Antibody Fv variants against the bacterial UPF0250 protein DDW55_15180

This site on DDW55_15180 asks an antibody to cover exposed nonpolar side chains while accommodating the charges beside them. Its helical face mixes aromatic rings with glutamates, and its strands present methionines and leucines near an arginine.

Target sequence: MSDEENAEAGKLEFPCQIGIKAMGRQTEQFAEIVKAVVAMHVNDDAIVEVRIRSSSAGKYLSVTCEVQLEDREQMEAIYAAMFEHPDILMTL

Starting Fv: VH: EVQLVQSGAEVKKPGSSVKVSCKASGGFSDGMDISWVRQAPGQGLEWMGGIIPINDIANYAQKFQGRVTITADESTSTAYMELSSLRSEDTAVYYCARLLISRPYDYGSWGQGTLVTVSS VL: NFMLTQPHSVSESPGKTVTISCTRSSGKIKYAAVYWYQQRPGSAPTTVIYRNNNRASGVPDRFSGSIDSSSNSASLTISGLKTEDEADYYCQSIELFTIYNVFGGGTKLTVL

Modelled complex:
């Protein structure tokens, strides 16, 4: 996460919509894993868009979920769950 | 398995810069972070910033914003911390460490430390 | 971001139990990973506890970590104190959505 993105995240006012990005090894299941982790902590239909990008070498997959968040606790819970998930290598 | 080996001690004058290196002897693993933490004599540990080498994105503690630059070279598996405009209060041992650890690793290691002495 | 507050020092006799607290000022500690480090004079820190309550390799089971959500704090507990446990102890945690690391101020443990 860039310094500008870190500063913006610290000043978020809720409710809001943000992009939550996770990276892992390129597998057929990775995008669904990320979506499932995020979905556990938000309201129905809160994931408004999912973007998927592979690295130039194809080694990694980056998944971005655009998510409608109601409060800071939802955000904290999503990041904690991603941090503990064995297939999610990093959050961005 | 992964050892962090730092460059040697340095003596610097006020106003100059120092660049400390940190080599990951087993290479950079997926999701590895390298953080820089300093400790002035008799003081506690102070996080300066870190980098995730795979995507080359660095993050800095606000206190050091503008004076510290953290980089990584994947080809040599080496991270660098450069601190500019040195003052006497920058005299400290500088550590590299893995503080945000992704799977499959449970926790990371610390480098041996690099003493930087800033004297007039 | 947040602060981690530790007592400056604690002391206890060999064979007894000591608990070192680490209180987080903002954000819920249950959504963070807390690490504990031991540092002896002249040495780099070493990990004692990772991810709240897991002992690092080689750390005796008399060391344990815990989280208390109601007080928003973490604790390092050392039972059966030995003179070799005398060291500085630091807690550390991150704000995961900004990837910002914070160390507690450190606690000097004296074994009398």
């Amino acid at each position: 996460m860039s310094d500008e993105e870190n500063a913006e995240a610290g000043k978020l006012e809720f409710p809001c919509q943000i992009g939550i990005k996770a990276m892992g090894r390129q597998t057929e299941q990775f995008a669904e894993i990320v979506k499932a982790v995020v979905a556990m902590h938000v309201n129905d239909d809160a994931i408004v868009e999912v973007r998927i990008r592979s690295s130039s070498a194809g080694k990694y997959l980056s998944v971005t979920c655009e998510v409608q968040l109601e409060d800071r606790e939802q955000m904290e819970a999503i990041y904690a769950a991603m941090f503990e998930h064995p297939d999610i290598l990093m959050t961005l | 398995e992964v050892q962090l080996v730092q460059s040697g001690a340095e003596v610097k004058k006020p106003g100059s810069s120092v660049k400390v290196s940190c080599k990951a002897s087993g290479g950079f693993s997926d999701g590895m972070d390298i953080s820089w933490v300093r400790q002035a004599p008799g003081q506690g540990l102070e996080w300066m910033g870190g980098i995730i080498p795979i995507n080359d994105i660095a993050n800095y503690a606000q206190k050091f914003q503008g004076r510290v630059t953290i980089t990584a070279d994947e080809s040599t598996s080496t991270a660098y911390m450069e601190l500019s405009s040195l003052r006497s209060e920058d005299t400290a041992v500088y550590y590299c460490a893995r503080l945000l650890i992704s799977r499959p690793y449970d926790y990371g290691s610390w480098g041996q430390g690099t003493l930087v002495t800033v004297s007039s | 971001n947040f602060m981690l507050t530790q007592p400056h020092s604690v002391s206890e006799s060999p064979g007894k139990t000591v608990t070192i607290s680490c209180t987080r000022s903002s954000g819920k500690i249950k959504y963070a990973a807390v690490y504990w480090y031991q540092q002896r004079p002249g040495s780099a820190p070493t990990t004692v506890i990772y991810r709240n309550n897991n002992r690092a390799s080689g750390v005796p089971d008399r060391f344990s970590g815990s989280i208390d959500s109601s007080s928003n704090s973490a604790s390092l507990t050392i039972s059966g104190l030995k003179t070799e446990d005398e060291a500085d102890y630091y807690c550390q945690s991150i704000e995961l959505f900004t990837i910002y690391n914070v160390f507690g101020g450190g606690t000097k443990l004296t074994v009398l």

All structures and binding effects described here were computed, not measured. Numbering runs sequentially along each chain. Mutations are always in the antibody, and other residues without a heavy-chain or light-chain label are the target's.

Step 1. Heavy-chain Arg103Met was predicted to bind far worse than the starting design, which remained the running best. This CDR-H3 arginine had touched Pro86 and held Glu84 through a salt bridge and a backbone hydrogen bond. Methionine cannot supply that polar chemistry, a possible cause, though the variant could not be placed reliably.

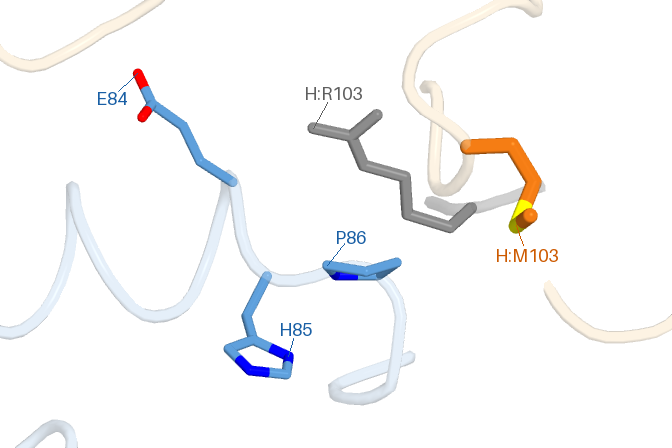
Heavy-chain Arg103Met near Glu84 and Pro86, with the old side chain gray, the new one orange and target residues blue. These views use one predicted model apiece and draw its polar contacts as dashes; a bond that most other predictions lack is treated as absent in the text.

Step 2. Heavy-chain Ile54Arg + light-chain Leu96Ile made predicted binding far worse, leaving no dependable pose. The isoleucine had rested on Tyr60 and Met90, the leucine on Tyr79 and Phe83. Either added charge or altered branching could have disturbed this packing.

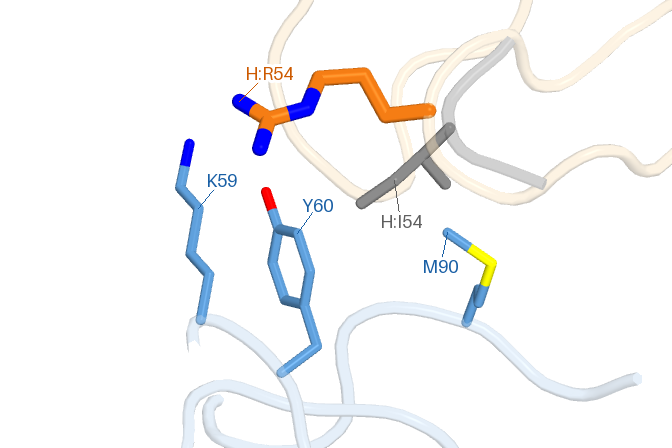
Heavy-chain Ile54Arg, overlaid on the earlier pose, near Lys59, Tyr60 and Met90.

Step 3. With light-chain Tyr31Glu, the Fv was predicted to bind worse. The CDR-L1 tyrosine had hydrogen-bonded to Glu73 and lain along Glu76, Ala77 and Ala80. The new pose was uncertain, but replacing a ring with an acid beside two glutamates plausibly traded packing for repulsion.

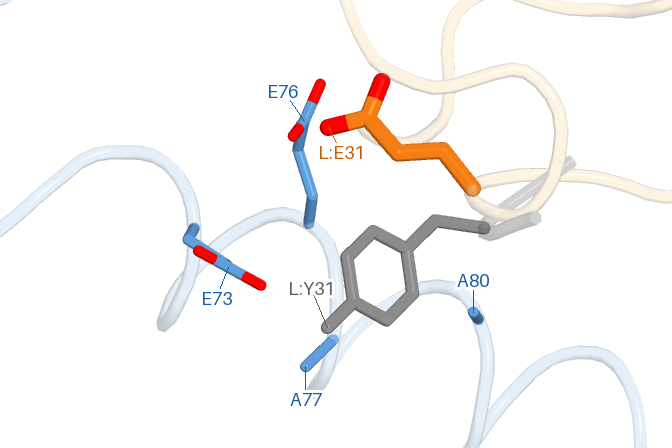
Light-chain Tyr31Glu, overlaid on the earlier pose, near Glu73, Glu76, Ala77 and Ala80.

Step 4. Heavy-chain Ile57Met left predicted binding about the same and was not kept. This CDR-H2 side chain switched from Met1 to Leu92. A hydrogen bond from heavy-chain Ser102 to Leu89 and the salt bridge from light-chain Arg51 to Glu84 disappeared without evident net cost.

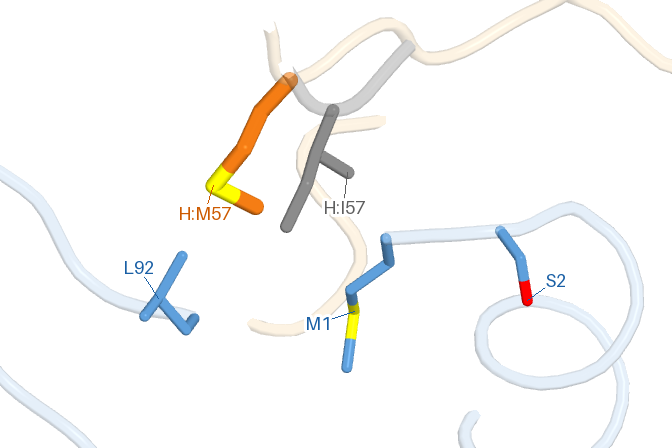
Heavy-chain Ile57Met with Met1 and Leu92.

Step 5. Heavy-chain Ile52Phe + heavy-chain Asn55Phe + light-chain Phe97Ser was predicted to bind far better and became the running best. In CDR-H2, heavy-chain Phe52 kept the Met90 contact, while heavy-chain Phe55 covered Met23, Tyr60, Leu89 and Met90, where asparagine had only grazed the strands. The CDR-L3 serine retained Tyr79 but released Ala9 and Met75, and heavy-chain hydrogen bonds to Asp3, Asn6 and Leu89 were lost. Added nonpolar burial may have outweighed these losses, though no mutation was tested alone.

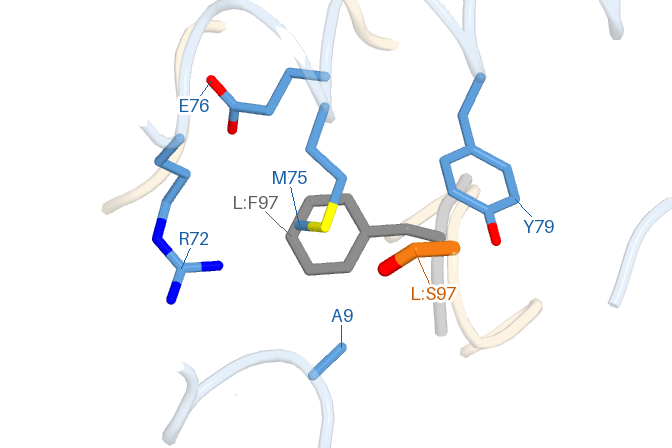
Light-chain Phe97Ser near Ala9, Met75 and Tyr79.

Step 6. Heavy-chain Phe55Thr was predicted to bind worse than the new running best. Threonine reached Met23 and Met90 but not Tyr60 or Leu89, and heavy-chain Ile57 lost Met90. A large ring apparently suited the breadth of this patch.

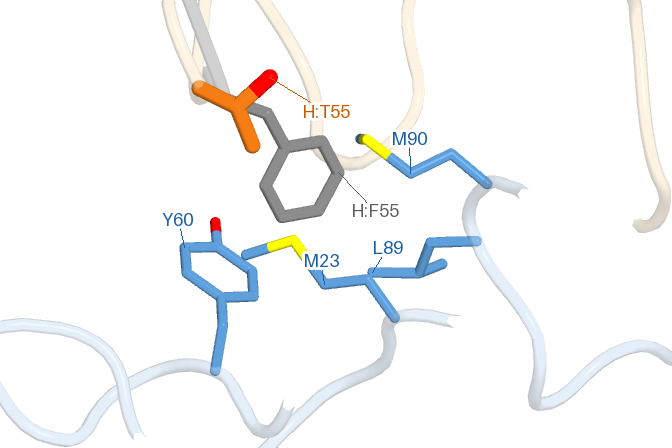
Heavy-chain Phe55Thr among Met23, Tyr60, Leu89 and Met90.

Step 7. For heavy-chain Phe55Tyr + Arg103Thr, the prediction was worse binding. Tyrosine lost Leu89, perhaps because its hydroxyl fitted the nonpolar patch poorly. The arginine by now only brushed Pro86 and Leu89, and threonine made no lasting contact. Light-chain Arg51 also lost its salt bridge. Either mutation could have been responsible.

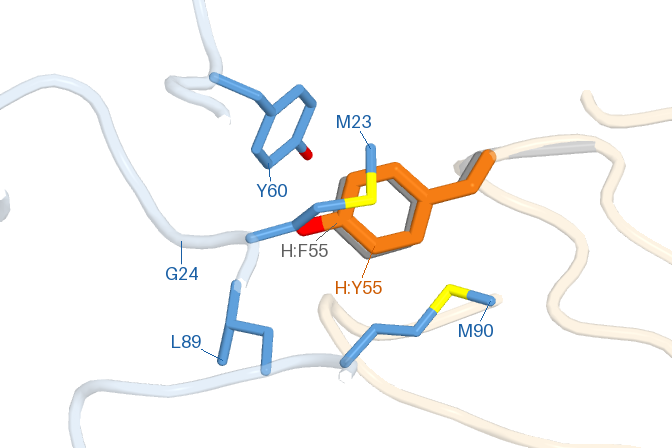
Heavy-chain Phe55Tyr among Met23, Tyr60, Leu89 and Met90.

Step 8. Heavy-chain Ile101Tyr + Ser102Met made little difference to predicted binding and was set aside. Tyrosine skimmed Phe83 as isoleucine had, while methionine gave up serine's contact with that ring. The extra CDR-H3 bulk found no new partner.

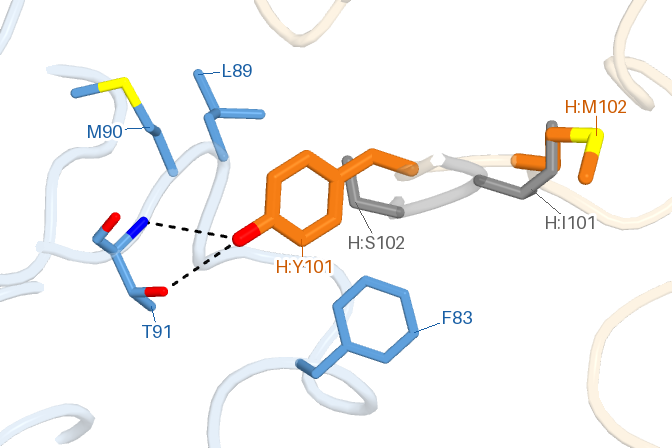
Heavy-chain Ile101Tyr + Ser102Met near Phe83 and Leu89, with the old binder overlaid on the new pose.

Step 9. Light-chain Ala33Pro was predicted to bind better and was carried forward. Both residues lay against Phe83, so direct contacts did not explain the gain. Proline may have steadied CDR-L1. Elsewhere, light-chain Glu95 no longer sat near the like-charged Glu76, and light-chain Leu96 lost a contact with Ala80.

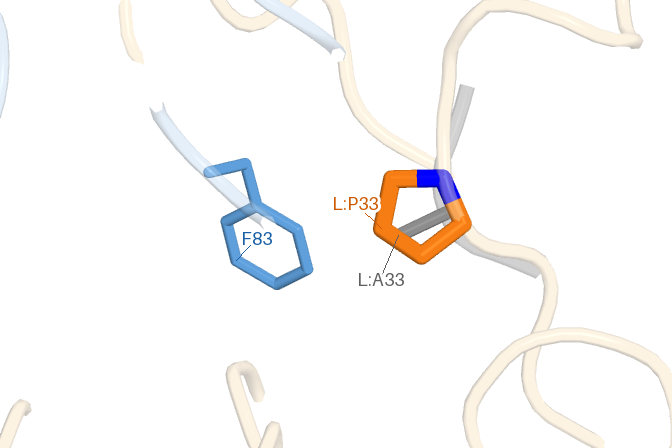
Light-chain Ala33Pro beside Phe83.

Step 10. Heavy-chain Asp30Arg + Ile57Thr worsened predicted binding. The CDR-H1 aspartate had formed a salt bridge with Arg25 and a hydrogen bond to Tyr60; arginine lost both and put two positive charges together. That was a plausible cause, but threonine also lost Leu92, and light-chain Glu95 again approached Glu76.

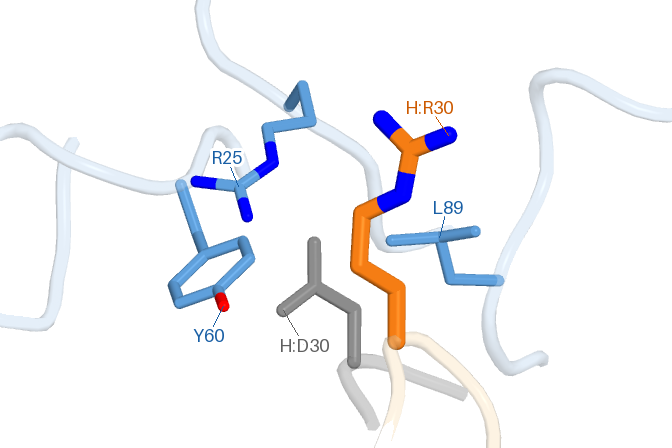
Heavy-chain Asp30Arg near Arg25, Tyr60 and Leu89.

Step 11. Heavy-chain Ile57Val was predicted to bind about as well as the running best, which stood. Valine kept Met90 and lost Leu92, while heavy-chain Leu100 gained contact with Phe83. Reaching Leu92 therefore seemed dispensable.

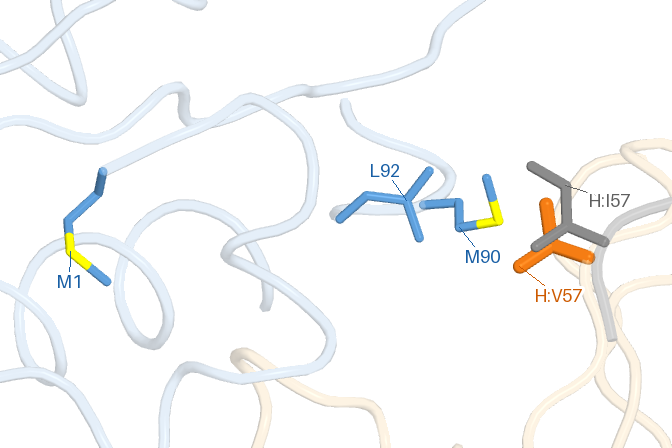
Heavy-chain Ile57Val near Met90 and Leu92.

Step 12. Heavy-chain Ser102Lys + light-chain Ile99Asn gave better predicted binding and became the running best. Lysine stayed against Phe83 and added hydrogen bonds to the backbones of Phe83 and Ile88. In CDR-L3, asparagine bonded to the backbone of Thr91, a residue isoleucine had scarcely reached. Either or both may have helped by satisfying exposed backbone groups.

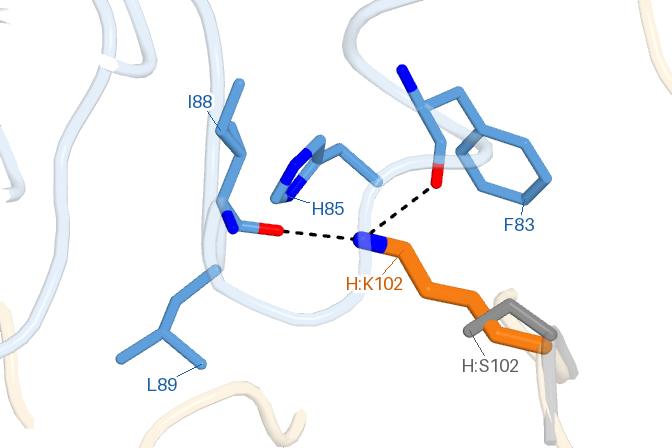
Heavy-chain Ser102Lys near Phe83 and Ile88.

Step 13. Predicted binding was essentially unchanged by heavy-chain Asp30Glu + Ile101Val + Tyr107Pro, which was not adopted. Glutamate preserved the bonds to Arg25 and Tyr60, suggesting that charge mattered more than length. The two CDR-H3 positions made little or no contact before or after, and light-chain Arg51 lost its bridge to Glu84.

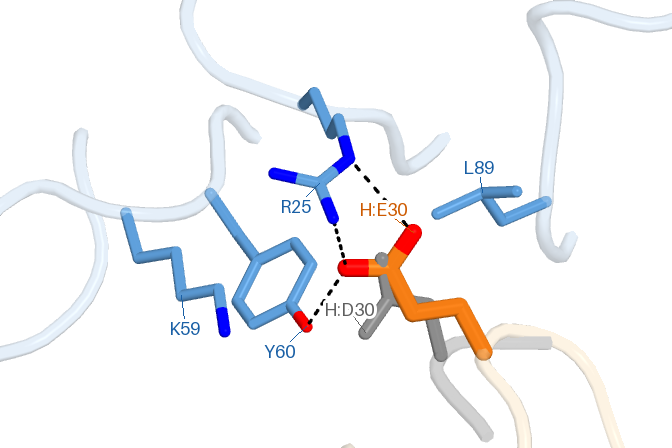
Heavy-chain Asp30Glu near Arg25, Tyr60 and Leu89.

Step 14. Heavy-chain Lys102Val + light-chain Leu96Ala was predicted to bind worse. Valine still touched Phe83 but could not donate lysine's hydrogen bonds, and alanine reached Tyr79 but no longer Phe83. Light-chain Lys28 also lost packing against Glu73. A new contact between light-chain Ile94 and Phe83 apparently did not compensate.

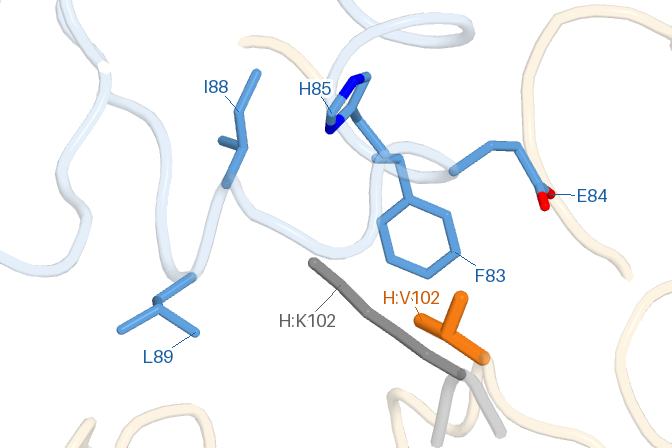
Heavy-chain Lys102Val near Phe83 and Ile88.

Step 15. Combining heavy-chain Phe55Thr + heavy-chain Leu100Asp + light-chain Gly27Val led to worse predicted binding. Threonine again lost Tyr60 and Leu89, and aspartate largely gave up leucine's hold on Phe83. Valine met Glu76, but light-chain Lys28 lost its backbone hydrogen bond there. Step 6 suggested that the threonine contributed; the other effects could not be separated.

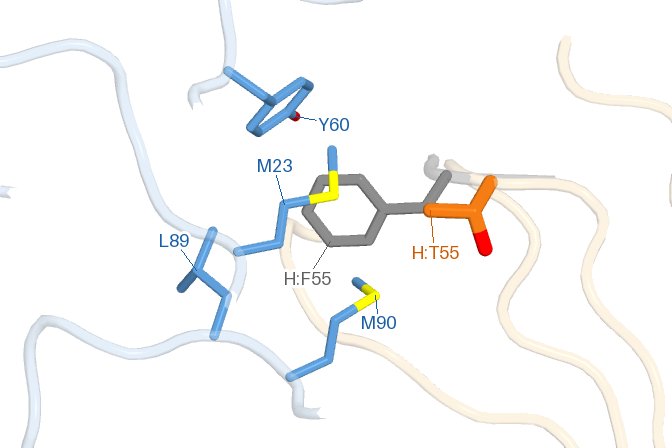
Heavy-chain Phe55Thr beside Met23, Tyr60, Leu89 and Met90.

The best design overall came from step 12 and was predicted to bind far better than the start, with a confidently modelled interface. It carried heavy-chain Ile52Phe + Asn55Phe + Ser102Lys and light-chain Ala33Pro + Phe97Ser + Ile99Asn.

Final Fv: VH: EVQLVQSGAEVKKPGSSVKVSCKASGGFSDGMDISWVRQAPGQGLEWMGGIFPIFDIANYAQKFQGRVTITADESTSTAYMELSSLRSEDTAVYYCARLLIKRPYDYGSWGQGTLVTVSS VL: NFMLTQPHSVSESPGKTVTISCTRSSGKIKYAPVYWYQQRPGSAPTTVIYRNNNRASGVPDRFSGSIDSSSNSASLTISGLKTEDEADYYCQSIELSTNYNVFGGGTKLTVL

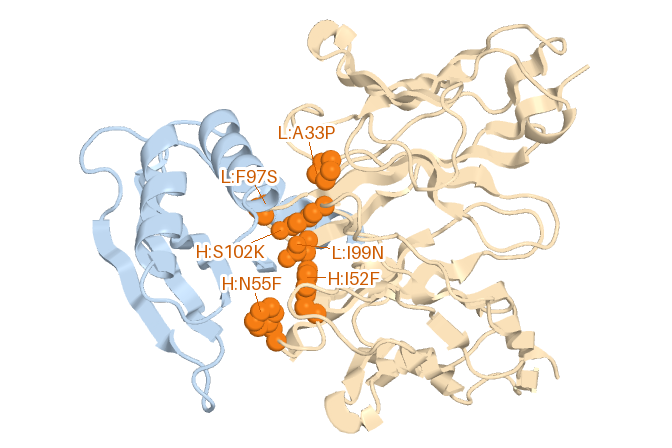
The final complex, with the target pale blue, the binder pale orange and side chains that differ from the start as orange spheres.

Over the strands, the predictions favor nonpolar CDR-H2 side chains, especially heavy-chain Phe55, with an acid at heavy-chain 30 facing Arg25. Heavy-chain 57 tolerates several nonpolar residues. On the helical face they favor light-chain Tyr31 and Pro33 and, less certainly, leucines at light-chain 96 and heavy-chain 100 around Phe83. Heavy-chain Lys102 and light-chain Asn99, tested as a pair, are favored as partners for the target's backbone. Heavy-chain Arg103 appears worth retaining, although its early salt bridge did not persist. The predictions argue against placing like charges beside Arg25 or the helix glutamates, and against shrinking or charging the nonpolar side chains that anchor Tyr60 and Phe83.